# A nanobody against a serine aminopeptidase S33 domain, residue by residue

The most distinctive residue in this site is a serine in a Gly-X-Ser-X-Gly motif, the classic signature of serine hydrolases. It belongs to the target, a serine aminopeptidase S33 domain-containing protein from Actinomycetes.

Target sequence: MTTRTDTELELTSRWGGRLAATFTPGTGDSAVLLLHGFLSDRRAGGRFDRLADEYSALGHAVLRIDLSGFGSSEGEVVDADRLLDDAHAALDHLDSRGLTRQILHGQSLGSAIALRVAPQRPHVETLVLTGALTGAGNGDTAYPFLDDEQLAAWYRDEDVRLRVDGSVDRTHVVVNRRRPKLGATGTQEELLGAVGVPVLVIHGDTGDQEEALAAITAAGEHLLPAGSRVVVIPGATHTFYESQDAVAALVSEWVSRRVPVAVPDAT

Starting nanobody: QLQLVESGGGLVQAGGSMRLSCAASGSLTSNVFGWHRQAPGKQRELVAAIGDKGTVYDDSVKGRFTISRDNTKNTVYLQMNSLKVEDTAVYYCAREVPIDWGAITYWGQGTQVTVSS

Predicted complex (target, then binder):
């Protein structure tokens, strides 16, 4: 057995933009697509490296992309239609490799993308969602860290530049209140009812943001497809930085049962 | 559950002043609070908003209204001075809890402000 071997790739999104991606081969015909959260990238500060190790140990191929407008990918202004295009293009790439037993794994914003893409993707067998956005979206809201000028620009429907500290690939992410947002229309019942495959939803119980998201999931738990599961990790926050091993364990248990792989084993 | 309770509305003469309060459950930090208003037959519109670092005002209220917050009392205020008949509306406190790409908005019940000539 060898350690995980990553290959850097460039994909073309359905909207035409270039996507930076990392691919890790597996041992069979299965793969996971990892979708990062807002202001993040395909490493997710190392959290997605940890998950790539876990999925690779189970024998799955791993594809991770920088969504349009984030990381090293193209896109000037974040746009929900482009985010959906990105995920479809990534899954098309997995199809082209013959990796047709597919897992969508999304953190936060990535979970919202996964929920909206899965109904159109017949090879997706299950979703794993962390810090999940299971409700209808509300995209008109300003961010609390905006200064006076940024807040005024937001409410005047102008582009707002958000600084991304600590990233070598991108210094700013650009948003605009009037660009398409995930779930600007529709209901939770419509969203969750359309998914059609079992979903593992992982929440924390710490922090206003994660508590609000967990409450929305709890209110809609009965709407999830048969065989779905909601888990709350005590002490976990929206990012799950402090809970990576707990997330990995839940992932391993769930995915081994739902999408088993015959892993070649020297033992 | 996050809850918001507005108070301070009522009847006031044009040129007068009024202070609205919005008591919020839990800490105010990392959230955006806004005052919105809806006059009869009109859409709800932003009056003022306050985050951790900044504020914004609708042009029609600049110089007359001040939004502020007291993090120790978990309360957001709207001080309204030089009130005009056009300021008559139901005023709503909104709490915006950010999630990726957006937020969850919690609304108060609204408080009526009536400015008489």
């Amino acid at each position: 057995m060898t350690t995980r071997t990553d290959t850097e790739l460039e994909l073309t999104s359905r909207w035409g933009g270039r996507l930076a991606a990392t691919f890790t081969p597996g041992t069979g015909d299965s793969a996971v697509l990892l979708l990062h959260g807002f202001l993040s990238d395909r490493r997710a500060g190392g959290r997605f490296d940890r998950l790539a190790d876990e999925y690779s140990a189970l024998g799955h191929a791993v594809l991770r992309i920088d969504l349009s407008g984030f990381g090293s990918s193209e896109g000037e202004v974040v746009d929900a239609d482009r985010l959906l295009d990105d995920a479809h293009a990534a899954l098309d790439h997995l199809d082209s490799r013959g990796l047709t037993r597919q897992i969508l794994h999304g953190q936060s914003l990535g979970s919202a993308i996964a929920l909206r893409v899965a109904p159109q993707r017949p090879h997706v067998e299950t979703l794993v969602l962390t810090g999940a956005l299971t409700g209808a979206g509300n995209g008109d809201t300003a961010y609390p860290f905006l200064d006076d000028e940024q807040l005024a620009a937001w409410y005047r429907d102008e582009d707002v530049r958000l600084r991304v500290d600590g990233s070598v690939d991108r210094t700013h992410v650009v948003v605009n209140r009037r660009r398409p947002k995930l779930g600007a229309t529709g209901t939770q019942e419509e969203l969750l009812g359309a998914v059609g495959v079992p979903v593992l939803v992982i929440h924390g119980d710490t922090g206003d943001q994660e508590e609000a998201l967990a409450a929305i999931t709890a209110a809609g738990e009965h709407l999830l497809p048969a065989g779905s599961r909601v888990v709350v990790i005590p002490g976990a926050t929206h990012t799950f930085y402090e809970s990576q091993d707990a997330v990995a364990a839940l992932v391993s248990e769930w995915v081994s049962r739902r999408v088993p792989v015959a892993v070649p084993d020297a033992t | 559950q996050l809850q918001l309770v507005e108070s301070g509305g009522g009847l006031v003469q044009a040129g007068g002043s009024m202070r609205l309060s919005c008591a919020a459950s839990g800490s105010l930090t990392s959230n955006v609070f806004g005052w919105h208003r809806q006059a009869p037959g009109k859409q709800r519109e932003l009056v003022a908003a306050i985050g951790d670092k900044g504020t914004v005002y609708d042009d029609s209220v600049k110089g007359r209204f001040t939004i502020s917050r007291d993090n120790t009392k978990n309360t957001v205020y709207l001080q309204m001075n030089s009130l005009k008949v056009e300021d008559t509306a139901v005023y709503y406190c909104a709490r915006e809890v950010p999630i990726d790409w957006g937020a969850i908005t919690y609304w108060g019940q609204g408080t009526q402000v009536t400015v008489s000539s």

All structures and binding changes here are computational predictions, not experimental observations. Each variant changes the binder and is compared with the working design, meaning the best design so far. Numbering runs sequentially along each chain and follows no antibody scheme.

## The CDRs around target Pro144 and the nearby helices

The first variant combines p.Gly51Ala, p.Asp52Ile and p.Ile104Val. In CDR2, Gly51 grazes target Pro144, while Asp52 rests against that proline and shares a backbone hydrogen bond with it. CDR3 Ile104 lies on target Ala212 and Ile216. Against the starting design, predicted binding is far worse. No reliable pose emerges, so the loss cannot be assigned to either loop, and the start remains the working design.

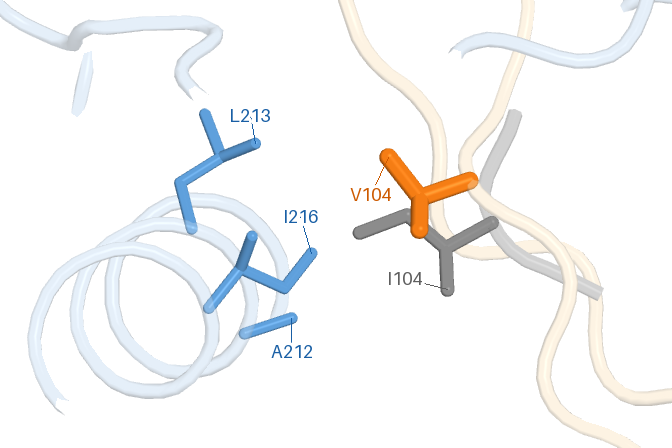
The p.Ile104Val change, with the old side chain in gray, the new one in orange, and target Ala212, Leu213 and Ile216 in blue. In every panel, a dashed line is a polar contact in that particular model; some don't hold up in repeat predictions, and the text doesn't count them.

In CDR1, p.Val32Tyr replaces a valine that sits against target Tyr143 and Pro144. This variant is predicted to lose much of its affinity. Its placement is uncertain, but an aromatic ring is plausibly too bulky for the space beside this target loop.

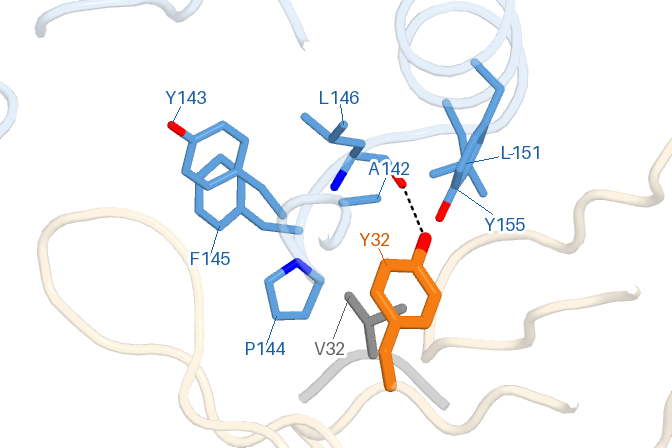
The p.Val32Tyr change beside target Tyr143, Pro144 and Phe145.

The p.Ile99Gly change removes a CDR3 side chain that touches target Leu133 and Leu213. Modeling suggests that the binder loses affinity. There is no dependable structure to inspect, though glycine would presumably give up hydrophobic contact and loosen the loop.

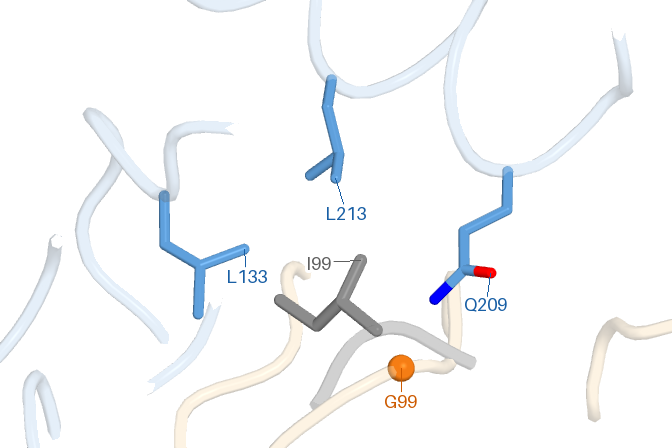
The p.Ile99Gly change with target Leu133, Gln209 and Leu213.

Next come p.Thr29Ile, p.Ala49Gly and p.Pro98Ser together. Binder Thr29 has no steady target contact, binder Ala49 brushes target Tyr155, and binder Pro98 leans on target Pro144 while its backbone hydrogen-bonds to target Gln209. Following these changes, predicted binding is reduced. The pose is unresolved. Losing the rigid proline is a reasonable suspect, but its effect is not isolated.

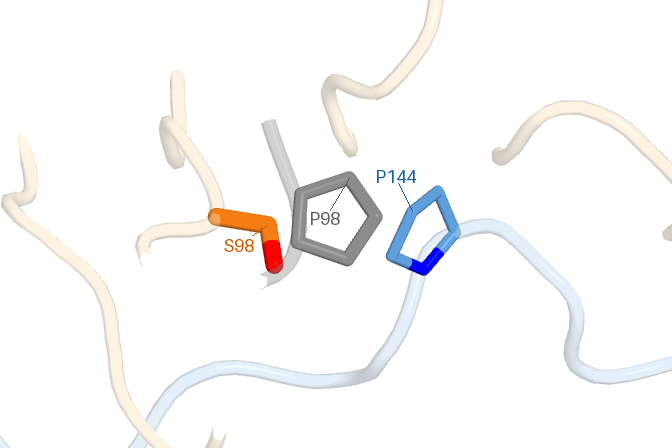
The p.Pro98Ser change next to target Pro144.

With p.Gly54Asp, a side chain appears on a CDR2 glycine whose backbone pairs with that of target Leu146. Relative to the working design, the computed result is far worse. No trustworthy pose results, but such a close backbone approach may leave little room for a side chain.

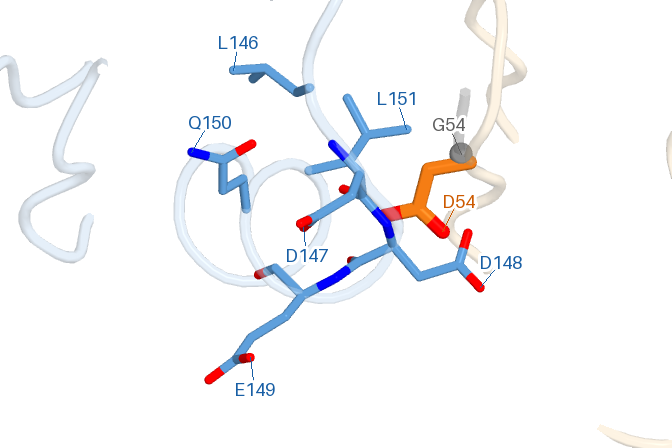
The p.Gly54Asp variant laid onto the earlier design's pose, near target Leu146, Asp147 and Asp148.

Another variant joins p.Thr55His, p.Val56Leu and p.Pro98Val. The backbone of binder Thr55 bonds to target Asp148, binder Val56 covers target Leu151, Ala152 and Tyr155, and binder Pro98 meets target Pro144 and Gln209. The variant is expected to lose affinity. All those contacts survive, and binder Val98 also reaches target Tyr143, so the contacts do not explain the loss.

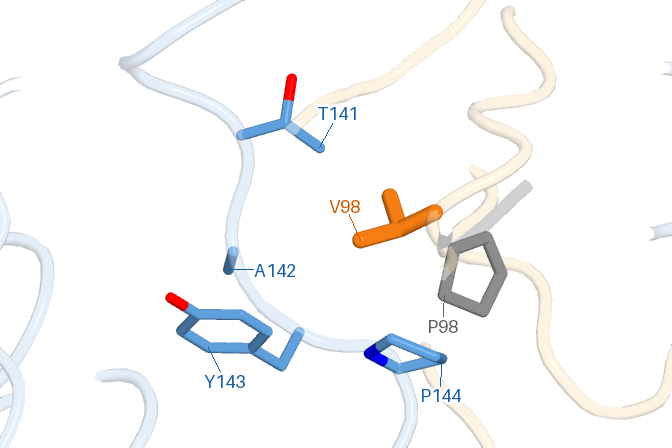
The p.Pro98Val change along target Thr141 to Pro144.

## The pocket around target Ser108

At the tip of CDR3, p.Trp101Glu replaces a tryptophan that contacts target Phe38, Val78, Asp79, Leu109, Pro180 and Lys181. Modeling suggests a large gain in affinity, and this becomes the working design.

Binder Glu101 keeps only target Phe38, Leu109 and Lys181. Elsewhere, binder Lys53 picks up target Phe145 and binder Val97 picks up target Gln209, while binder Val32 and Ile99 let go of target Tyr143 and Leu133, respectively. A slimmer, flexible side chain may seat the loop more comfortably, and its negative charge may suit the nearby lysine, although no salt bridge is seen.

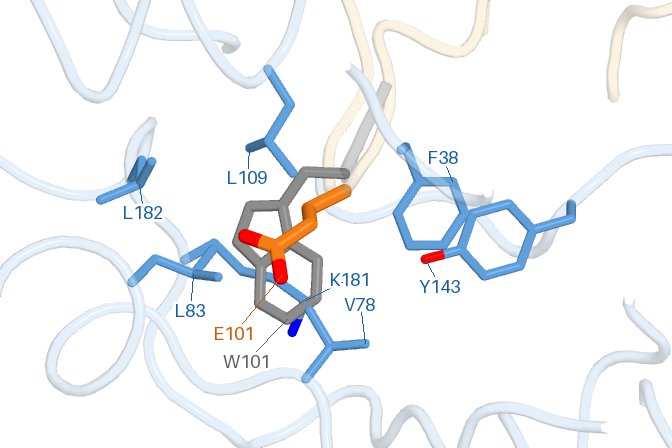
The p.Trp101Glu change among target Phe38, Val78, Leu109 and Lys181.

Next door, p.Asp100Leu replaces an aspartate that hydrogen-bonds to target Ser108, the motif serine. It also nestles against target Phe38 and Leu109 and bonds to their backbones. Following this change, predicted binding is sharply reduced. The variant has no reliable pose. Leucine's side chain cannot accept hydrogen bonds, so it probably leaves these polar groups without a partner.

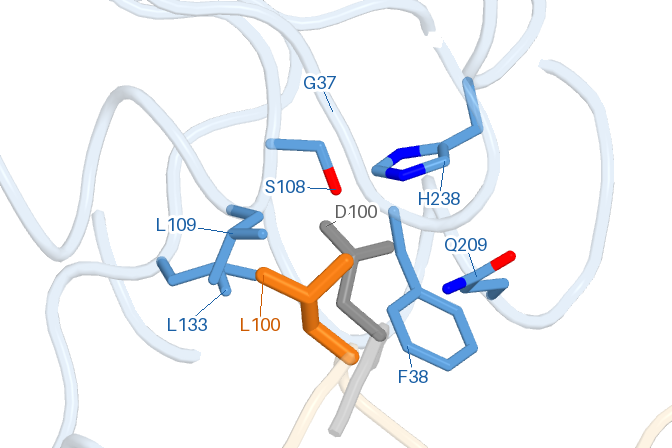
The p.Asp100Leu change with target Phe38, Ser108, Leu109 and His238.

## The target backbone from Pro144 to Leu146

The p.Gly54Arg change puts a long, positive side chain where the binder's backbone bonds to target Leu146. Compared with the working design, the prediction is far worse, and no convincing pose is found. Since aspartate and arginine both fare badly here, the likelier cause is added bulk or the loss of glycine's backbone freedom, rather than the sign of the charge.

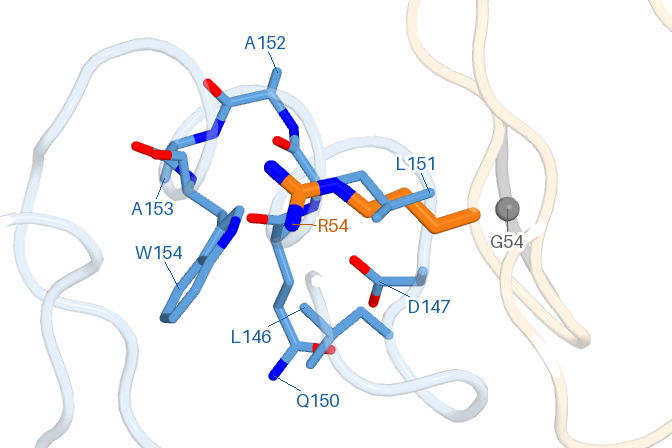
The p.Gly54Arg variant laid onto the earlier design's pose, near target Leu146, Gln150 and Leu151.

Now take p.Gly51Lys, p.Val56Phe and p.Pro98Asn together. Binder Gly51 skims target Pro144, binder Val56 rests on the target helix from Leu151 to Tyr155, and binder Pro98 touches target Pro144 and Gln209. This variant suffers a large loss of predicted affinity.

Binder Lys51 now presses on target Pro144, and binder Phe56 keeps the helix contacts. Binder Asn98 shifts to target Thr141 while retaining its backbone bond to target Gln209. Binder Val32 and Asp52 both lose target Pro144, backbone hydrogen bond included. Disrupting the fit around that proline probably matters, though no single change can be blamed.

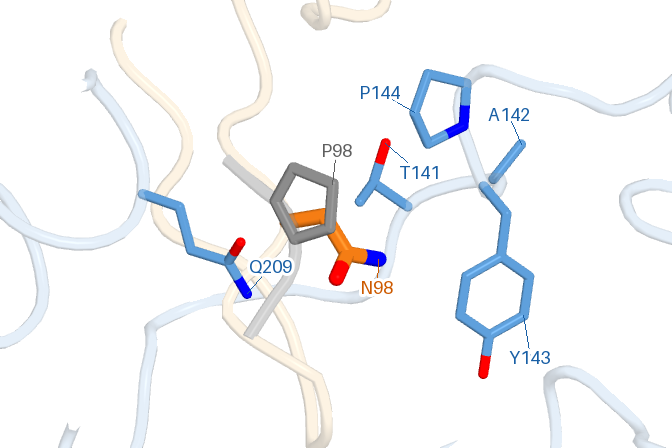
The p.Pro98Asn change with target Thr141, Pro144 and Gln209.

## The target loop around Asn138 and its neighbors

The p.Gly102Val change alters a CDR3 glycine that only skims target Gly139, Asp140 and Thr141. Modeling suggests that the binder gains affinity, and the valine is carried forward.

Binder Val102 fits against target Gly137, Asn138, Lys181, Gly183 and Ala184, apparently filling a gap between loops. Binder Leu2 and Asn31 gain contacts with target Asp208, and binder Glu96 moves its hydrogen bond from target Thr141 to Asn138. These gains seem to outweigh losing the salt bridge from binder Arg95 to target Asp208 and the contact of binder Val56 with target Ala152.

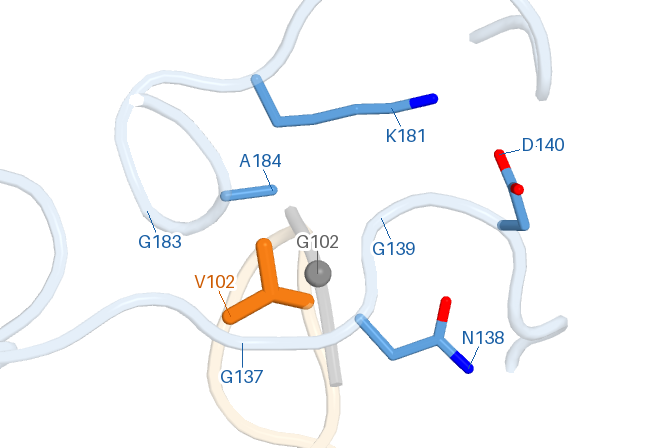
The p.Gly102Val change with target Gly137, Asn138, Lys181, Gly183 and Ala184.

The next combination is p.Val32Pro, p.Asp52Pro and p.Tyr106Phe. Binder Val32 touches target Tyr143 and Pro144, binder Asp52 pairs with the backbone of that proline, and binder Tyr106 just reaches target Ala212. Following these changes, computed binding is greatly reduced.

Both new prolines touch target Pro144, and binder Phe106 rests on target Ala212. However, binder Pro32 misses target Tyr143, and the backbone bonds from binder positions 52 and 54 vanish. Binder Leu2 and Asn31 leave target Asp208, while binder Arg95 and Glu96 regain their earlier partners. Proline lacks a backbone NH and restricts the chain, which could explain the broken CDR2 pairing, but the changes are not separated here.

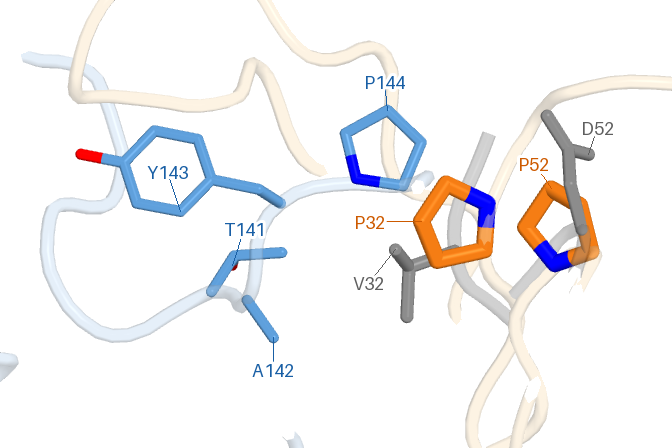
The p.Val32Pro and p.Asp52Pro changes along target Thr141 to Pro144.

Consider p.Ser30Asn, p.Glu96Ser and p.Ala103Ser as a set. Binder Ser30 grazes target Pro144. Binder Glu96 and Ala103 both lie against target Thr141 and hydrogen-bond to target Asn138, the alanine through its backbone. Against the working design, predicted binding is better, and all three changes are kept.

Both new serines hydrogen-bond to target Thr141, which binder Val32 now touches too. Binder Ser103 keeps the backbone bond to target Asn138, binder Ser96 gives up its link to that residue, and binder Asn30 stays peripheral. Small hydroxyl side chains plausibly suit the threonine, though the gain belongs to the set.

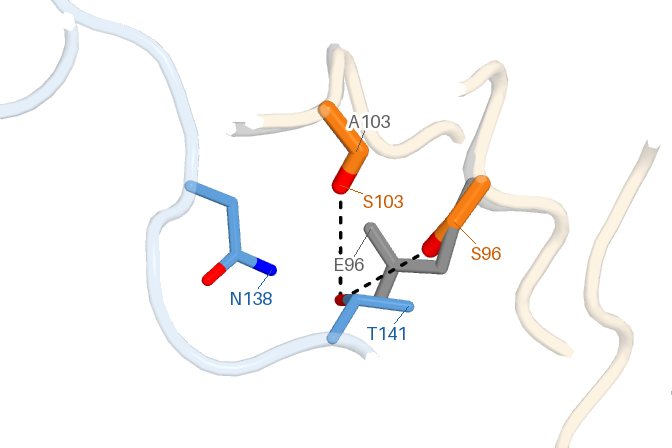
The p.Ala103Ser and p.Glu96Ser changes with target Asn138 and Thr141.

Within CDR3, p.Glu101Trp, p.Val102Ile and p.Ser103Ala arrive together. Binder Glu101 touches target Phe38 and Lys181 and by now bonds to the backbone of target Leu182. Binder Val102 sits between the target's Asn138 and Gly183 loops, and binder Ser103 bonds to target Asn138 and Thr141. The variant is predicted to lose a great deal of affinity.

The tryptophan spreads over a wider target surface, including Val78, Leu83 and Leu109, but lacks the bond to Leu182. The isoleucine makes only glancing contact, and the alanine loses the bond to target Thr141. Binder Asn31 and Val97 also leave target Asp208, and binder Ile104 leaves target Ala212. Extra bulk may unseat the loop, consistent with the earlier single change at position 101.

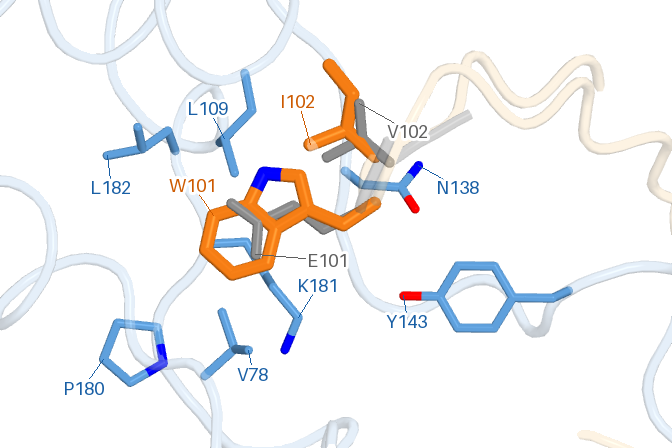
The p.Glu101Trp and p.Val102Ile changes among target Val78, Leu109, Asn138, Lys181 and Leu182.

At the base of CDR3, p.Tyr106Pro replaces a tyrosine that makes only light contact with target Ala212. Modeling suggests a large loss of affinity, with no dependable pose. So faint a contact hardly explains this, and proline more likely distorts the backbone supporting the loop.

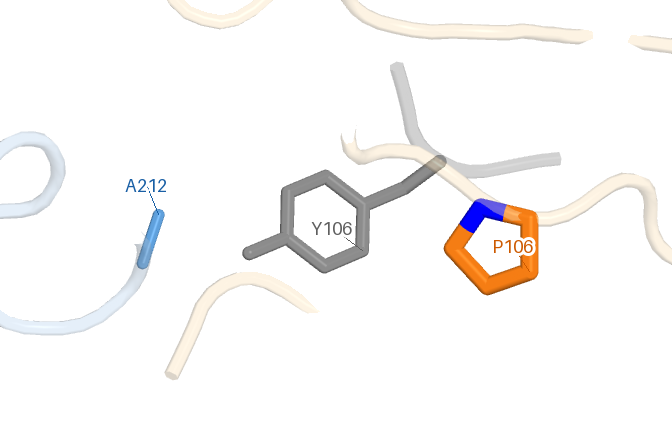
The p.Tyr106Pro variant laid onto the earlier design's pose, beside target Ala212.

The p.Ser103Leu change replaces the serine bonded to target Asn138 and Thr141. Following it, predicted binding is strongly reduced. Binder Leu103 pairs with the backbones of target Asn138 and Gly139 and touches target Thr141, Ala142 and Tyr143, but the hydrogen bond to the threonine is gone. Binder Val32 loses target Thr141, and binder Asn31 and Val97 lose target Asp208. The larger side chain probably wins its local contacts by displacing its neighbors.

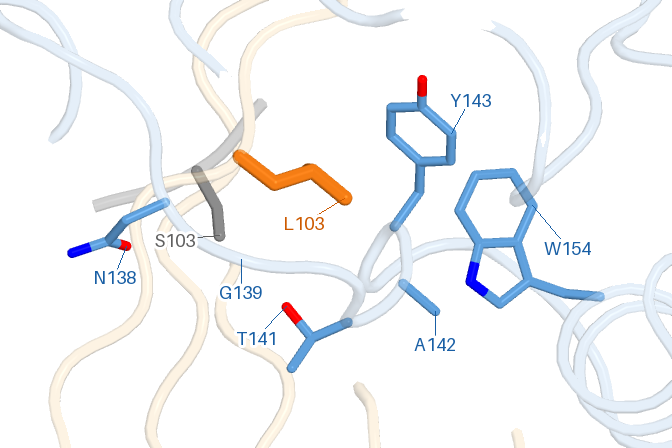
The p.Ser103Leu change with target Asn138, Gly139, Thr141 and Tyr143.

## CDR2 beside target Phe145

The p.Lys53Gly change removes a side chain that lies against target Phe145. Compared with the working design, predicted binding is about the same, and the lysine stays. Binder Gly53 forms a backbone hydrogen bond with target Pro144, which may offset the lost packing.

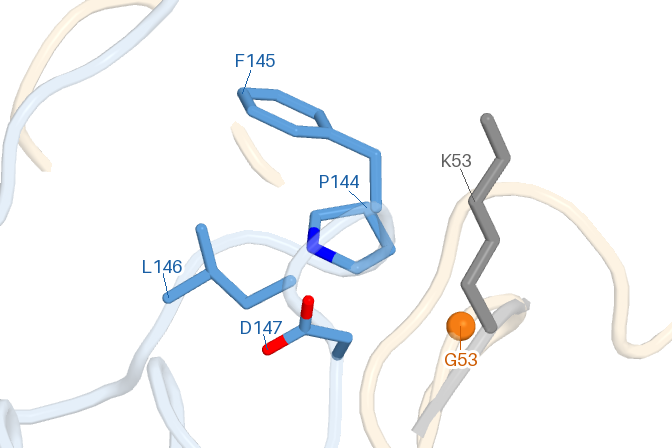
The p.Lys53Gly change along target Pro144 to Asp147.

## The whole interface

The best design carries p.Ser30Asn, p.Glu96Ser, p.Trp101Glu, p.Gly102Val and p.Ala103Ser. It is predicted to bind far better than the start, and its interface is modeled with confidence.

Final sequence: QLQLVESGGGLVQAGGSMRLSCAASGSLTNNVFGWHRQAPGKQRELVAAIGDKGTVYDDSVKGRFTISRDNTKNTVYLQMNSLKVEDTAVYYCARSVPIDEVSITYWGQGTQVTVSS

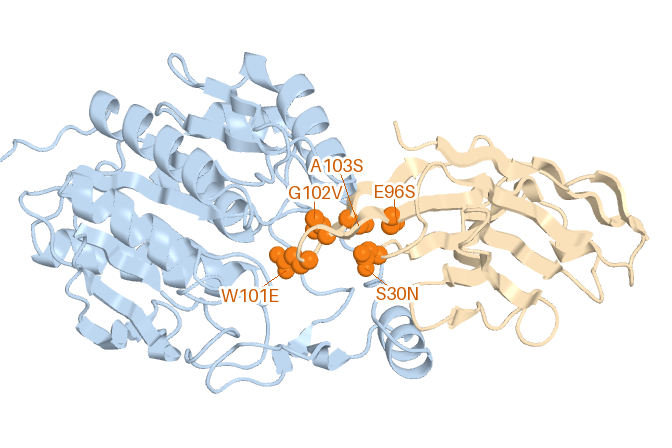
The final complex, with the target in pale blue, the binder in pale orange and the side chains that differ from the start as orange spheres.

The predictions favor a CDR3 with an acidic tip: binder Asp100 bonded to target Ser108 and the nearby backbone, and binder Glu101 beside target Lys181 and Leu182. Hydrophobic side chains flank it, with binder Ile99 on target Leu133 and Leu213, a compact binder Val102 between the target loops, and binder Ile104 on target Ala212 and Ile216. Serines at binder positions 96 and 103 appear to suit target Thr141, although their benefit is seen only in combination.

Along target Pro144 to Leu146, the predictions favor backbone pairing through binder Asp52 and Gly54, with binder Val32 and Pro98 close around the proline. Binder Leu46 and Val56 cover target Tyr155, and binder position 53 tolerates either lysine or glycine.

In the binder, the models argue against a side chain at 54, bulky residues at 32, 101 or 103, a hydrophobic replacement at 100, glycine at 99 and proline at 106. Touching more of this target is no guarantee of better predicted binding, particularly when it costs hydrogen bonds.